Researcher: The target is the flagellar protein FliS from Pandoraea: MTYQQYRASDLDARIAGATPLQLMLILLDGLLDELMRARAHIEHARHEARLRSVTKCLNLLNGLASHVDAADGPGVTQPLAKVYDFCMRAVAQASVEADVTKLDEVTTVIAQLAEGWRSLEALRG

The starting design is a 63-residue minibinder: MKERDRRLLREVAEENGLSEEAIEELEETLSSPFVQRMLDEFTDEEVKSFIIIFHYIFVQNNQ

Modelled complex:
Amino acid sequence: MTYQQYRASDLDARIAGATPLQLMLILLDGLLDELMRARAHIEHARHEARLRSVTKCLNLLNGLASHVDAADGPGVTQPLAKVYDFCMRAVAQASVEADVTKLDEVTTVIAQLAEGWRSLEALRG
Amino acid sequence: MKERDRRLLREVAEENGLSEEAIEELEETLSSPFVQRMLDEFTDEEVKSFIIIFHYIFVQNNQ
């Protein structure tokens, strides 16, 4: 069956062909979606769902922080890792306090980054 | 906006020839209380790098 051979080859090519910027945008978009879900869970007092959504947010932020070196090298993107680290701590605090205002502040920064990187991707490609 | 961040923005603006529009947009970003709390954890060099990055991906791309 050639399907498995095809899938393995196609997946490897997709991973190898993804630019660091494209991967960053995928993570940022996923993070924005999950931040919105976490916000709704806080508003509706869905505590278990809030914790699951917050955990996903933290994993995405950690992935973004780890990806920074792959995008442009450490000298250009070093402050972005600190931005993502601060956002991770802010999301954790917002969850503990059930504080949608702090979560909205994180969302604003992430949305600004996503918009800026998306504009840059459009110019390159 | 904190005095340290204002000084560092001025230094970046001079060193990189930032337009008045870019400076105004960066001042708005740096005036955010959340951003101010974040930058309190940064060194002067890291703040300047943050300003440069935001200029290139936010302000420059919107011009």
């Amino acid at each position: 069956m050639t399907y498995q051979q095809y899938r393995a080859s196609d997946l490897d090519a997709r991973i190898a062909g993804a630019t660091p910027l494209q991967l960053m945008l995928i993570l940022l978009d996923g993070l924005l979606d999950e931040l919105m879900r976490a916000r709704a869970h806080i508003e509706h007092a869905r505590h278990e769902a809030r914790l699951r959504s917050v955990t996903k947010c933290l994993n995405l932020l950690n992935g973004l922080a780890s990806h920074v070196d792959a995008a442009d090298g450490p000298g250009v993107t070093q402050p972005l890792a600190k931005v993502y680290d601060f956002c991770m701590r802010a999301v954790a605090q917002a969850s503990v306090e059930a504080d949608v205002t702090k979560l909205d502040e994180v969302t604003t920064v992430i949305a600004q980054l996503a918009e800026g990187w998306r504009s840059l991707e459009a110019l390159r490609g | 906006m904190k005095e340290r961040d204002r000084r560092l923005l001025r230094e970046v603006a001079e060193e990189n020839g930032l337009s008045e529009e870019a400076i105004e947009e960066l001042e708005e970003t740096l005036s955010s209380p959340f951003v101010q709390r974040m930058l309190d954890e940064f060194t002067d060099e890291e703040v300047k790098s943050f300003i440069i990055i935001f200029h290139y991906i936010f302000v420059q791309n919107n011009q």

How does it sit on the target?

Modeller: The structures and outcomes here are model predictions, plausible but untested by experiment. The binder lays its third and fourth helices across a mostly helical surface. From helix 3, F34 and M38 meet a nonpolar patch around target F86, while R37 and E41 form salt bridges with target E105 and R89. Helix 4 runs from target K82 and P79 toward S119, presenting F50, I53, F54 and I57.

Researcher: What does F34→Y do in helix 3?

Modeller: It ranks far worse. Binder F34 nestles among target F86, A90, E105, V106 and V109, whereas the tyrosine design cannot be placed reliably. The added hydroxyl probably lacks room or a partner in this largely nonpolar pocket.

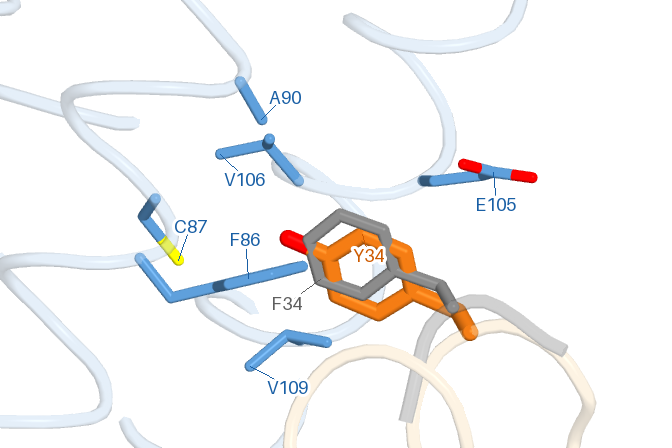
F34→Y, with the old side chain gray, the new one orange, and target residues including F86, A90 and V109 blue. Each close-up shows one of several predicted models, with close polar atoms joined by dashes; the text goes by what most predictions agree on, which may be fewer bonds.

Researcher: And Q60→L, late in helix 4?

Modeller: That is a large predicted gain, and it becomes the working design. Glutamine has no lasting contact, but leucine lies against target W117 and L120, plausibly extending the hydrophobic interface. Its neighbours adjust: binder F54 gains target Q112, Y56 gains target W117, I57 moves from target W117 to L113, and N61 stops packing against target S119.

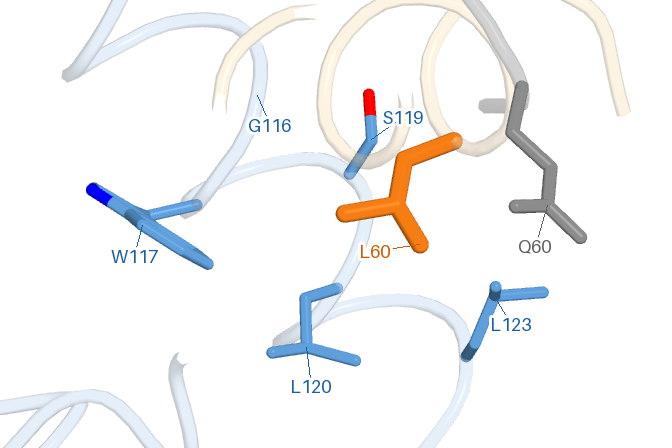
Q60→L near target W117 and L120, with the old binder laid onto the new pose.

Researcher: What about Y56→L, one turn earlier?

Modeller: Predicted binding is essentially unchanged, so tyrosine stays. Either side chain rests against target W117, suggesting that this contact does not need an aromatic ring.

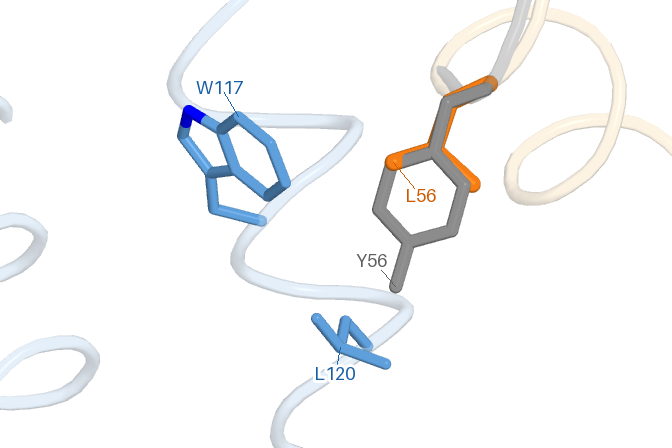
Y56→L beside target W117 and L120.

Researcher: How does N61→A fare, near the end of that helix?

Modeller: It ranks worse. Asparagine contacts target E115 and hydrogen-bonds to S119, while alanine only grazes S119. Those lost contacts may contribute, though one substitution cannot establish the cause.

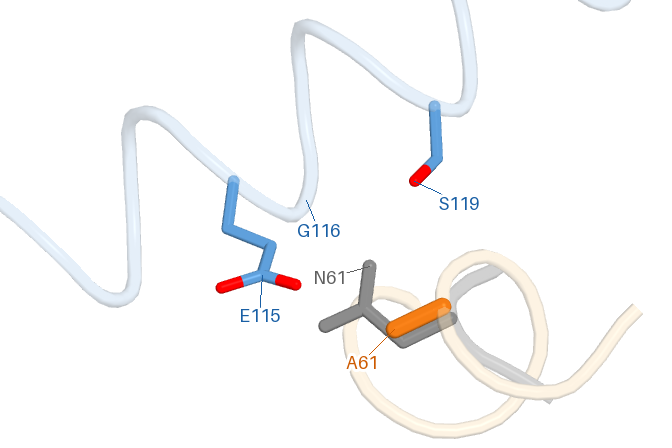
N61→A beside target E115 and S119.

Researcher: What happens with E25→Y, over in helix 2?

Modeller: Predicted binding is improved, and the mutation joins the working design. Glutamate has no consistent partner on the target. Tyrosine hydrogen-bonds to target Q112, so its longer reach may let helix 2 contribute.

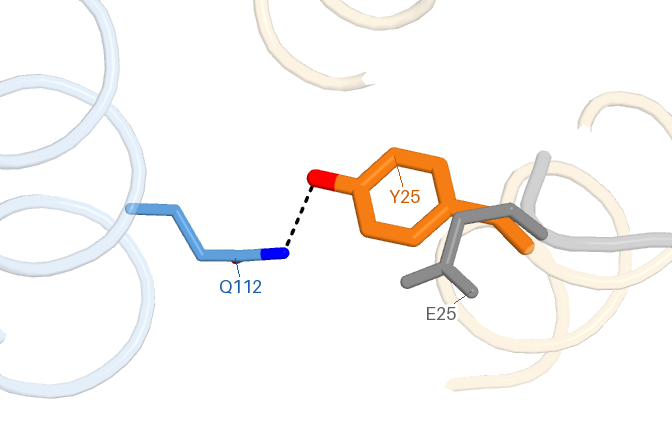
E25→Y with target Q112.

Researcher: And F54→W, in the middle of helix 4?

Modeller: This design ranks better and is carried forward. Phenylalanine contacts target Q112 and L113. Tryptophan keeps L113, adds V109 and hydrogen-bonds to Q112, so a larger ring with a donor seems to suit this partly polar site. Binder Y25 loses its own bond to target Q112, and binder R37 no longer sits near the like-charged target K102.

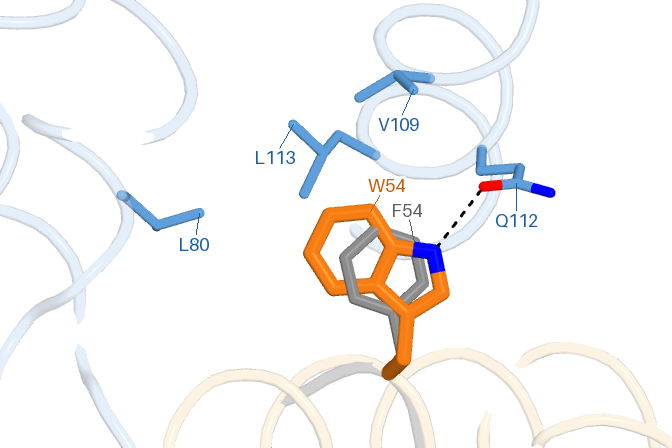
F54→W among target V109, Q112 and L113.

Researcher: What does N61→K do?

Modeller: It ranks about level, and asparagine stays. Lysine keeps the contact with target E115 but gives up the hydrogen bond to S119. Despite the opposite charges, no salt bridge appears.

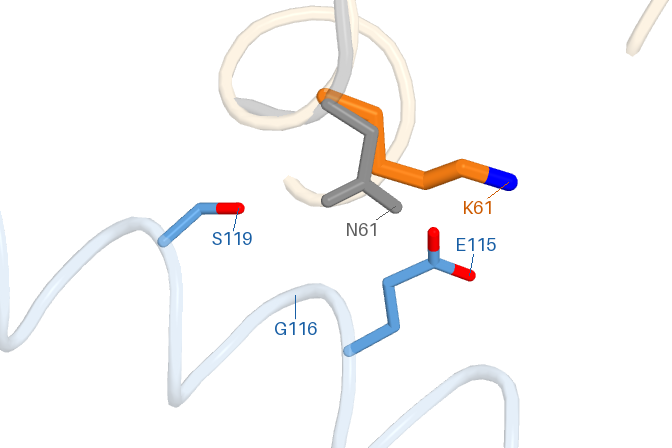
N61→K beside target E115 and S119.

Researcher: And removing that side chain, with N61→G?

Modeller: There is no clear predicted gain or loss, so it is not kept. Glycine only brushes target S119, much as alanine does. The contacts therefore do not explain why alanine ranks worse.

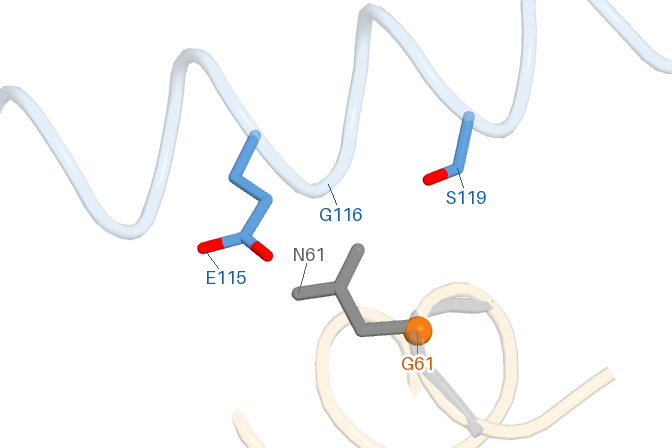
N61→G near target E115, G116 and S119.

Researcher: Back in helix 3, what about F34→H?

Modeller: Predicted binding is sharply reduced. Where phenylalanine fills the pocket between target F86 and V109, histidine yields no dependable binding arrangement. It is smaller than phenylalanine and tyrosine is larger, so their shared polarity is the likelier problem.

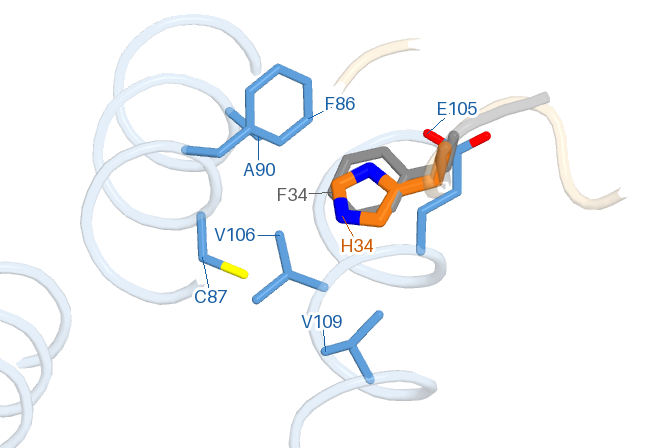
F34→H laid onto the earlier design's pose, near target F86, A90 and V109.

Researcher: How does I57→N fare in helix 4?

Modeller: It is a predicted loss. Isoleucine lies against target L113, while asparagine meets G116 instead. Binder Y56 and L60 both lose target W117, with Y56 shifting to target L120, and binder R37 again approaches target K102. A polar amide here probably unsettles the surrounding hydrophobic packing.

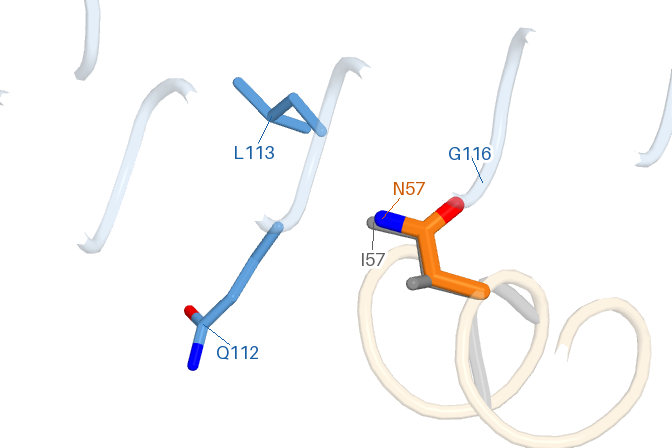
I57→N beside target L113 and G116.

Researcher: What about M38→F in helix 3?

Modeller: It ranks far worse. Both residues contact target V83 and F86, although the distant binder L60 loses target W117. A rigid ring may fit less well than flexible methionine and nudge the binder, but the contacts hardly explain so large a drop.

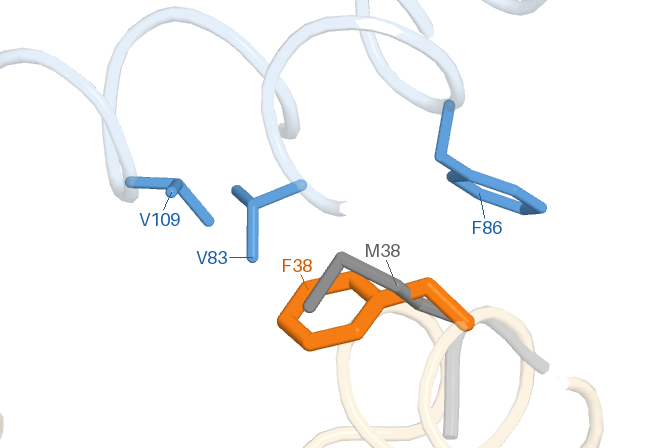
M38→F near target V83, F86 and V109.

Researcher: And N61→S?

Modeller: Predicted binding holds steady, and the working design stays as it is. Serine touches target E115 without asparagine's hydrogen bond to S119. As with lysine and glycine, that bond looks dispensable.

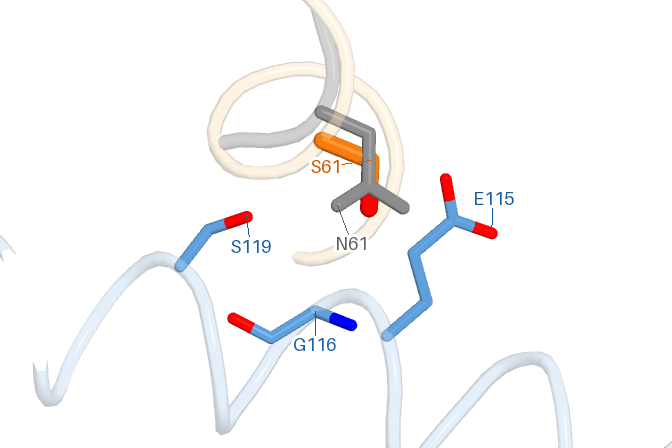
N61→S beside target E115 and S119.

Researcher: What does S49→Q do, early in helix 4?

Modeller: It ranks about the same, so serine remains. Both side chains meet target P79, and the longer glutamine finds no additional partner for its amide.

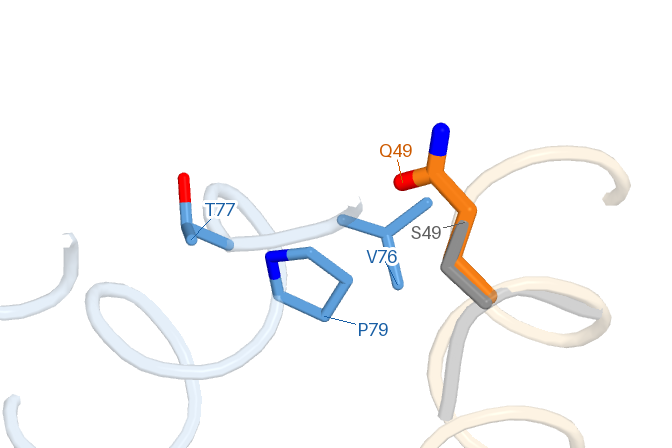
S49→Q near target V76, T77 and P79.

Researcher: How about R37→L in helix 3?

Modeller: Predicted binding is little changed, and arginine stays. Leucine gives up the salt bridge to target E105 and only skims F86. The bridge may be worth little overall, as is common when water competes for the charges.

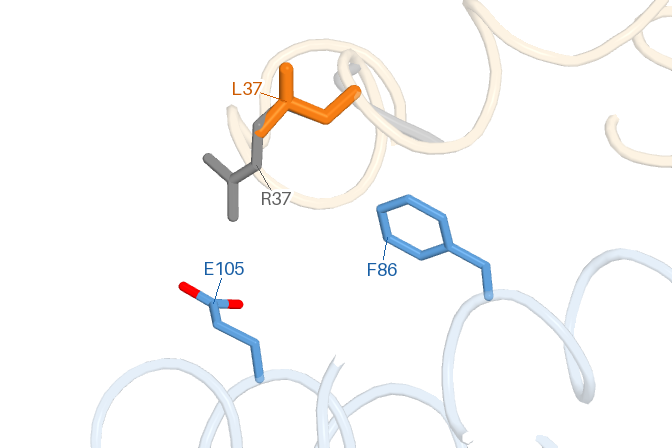
R37→L with target F86 and E105.

Researcher: And Q63→R, at the binder's C terminus?

Modeller: The ranking hardly moves, so it is not adopted. Glutamine and arginine both lean on target L123, and the new charge picks up no salt bridge.

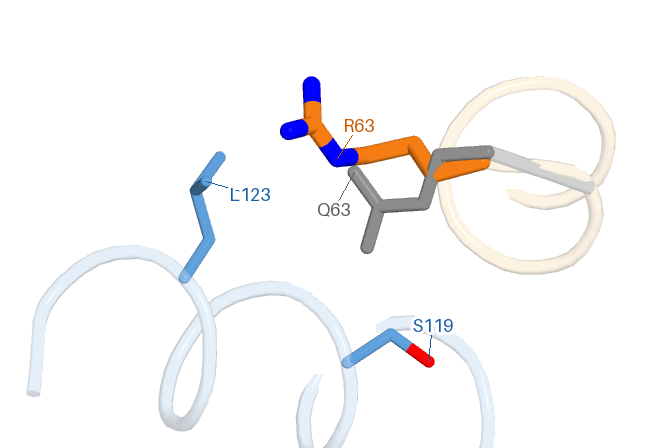
Q63→R beside target S119 and L123.

Researcher: What happens with L60→F?

Modeller: It ranks on a par with the working design, which keeps leucine. Phenylalanine retains target W117 and L120 but not leucine's contact with G116, and binder Y56 loses target W117. Either hydrophobic residue appears to cover this patch adequately.

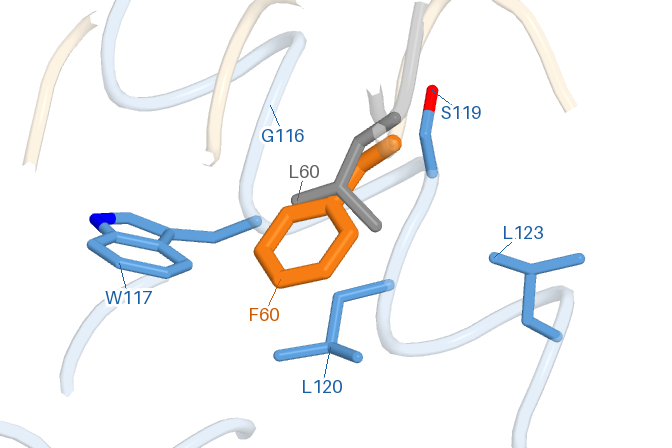
L60→F near target G116, W117 and L120.

Researcher: And S49→Y?

Modeller: Predicted binding is reduced. Tyrosine meets target P79 just as serine and glutamine do, so the contacts give no clear cause. Its bulky ring may be awkward beside the neighbouring target loop.

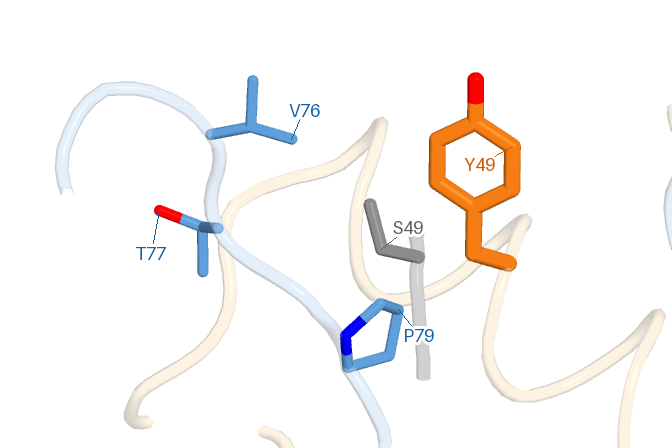
S49→Y near target V76, T77 and P79.

Researcher: Which design is best overall?

Modeller: The one carrying Q60→L, E25→Y and F54→W, which ranks far better than the start and has a confidently predicted interface. Its sequence is: MKERDRRLLREVAEENGLSEEAIEYLEETLSSPFVQRMLDEFTDEEVKSFIIIWHYIFVLNNQ

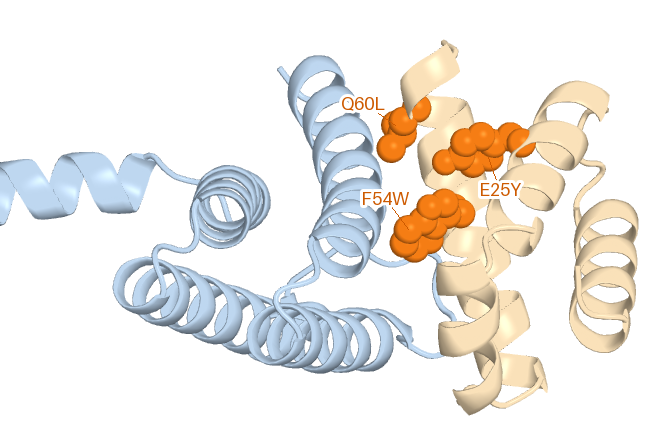
The final complex, with the target pale blue, the binder pale orange and the side chains that differ from the start as orange spheres.

Researcher: What does this target want from a binder?

Modeller: The predictions favor a well-fitted hydrophobic face across two helices. On helix 3, that means phenylalanine at 34 in the pocket by target F86, and methionine at 38 against target V83 and F86. On helix 4, it means tryptophan at 54 for target V109, Q112 and L113, isoleucine at 57 for target L113, and leucine or phenylalanine at 60 over target W117 and L120. Tyrosine at binder 25 is also favored, though its hydrogen bond does not persist alongside binder W54.

Binder positions 37, 56 and 63 each accept an alternative without benefit, and 61 accepts lysine, glycine or serine. The changes to avoid in the binder are polar rings at 34, phenylalanine at 38, asparagine at 57, tyrosine at 49 and alanine at 61.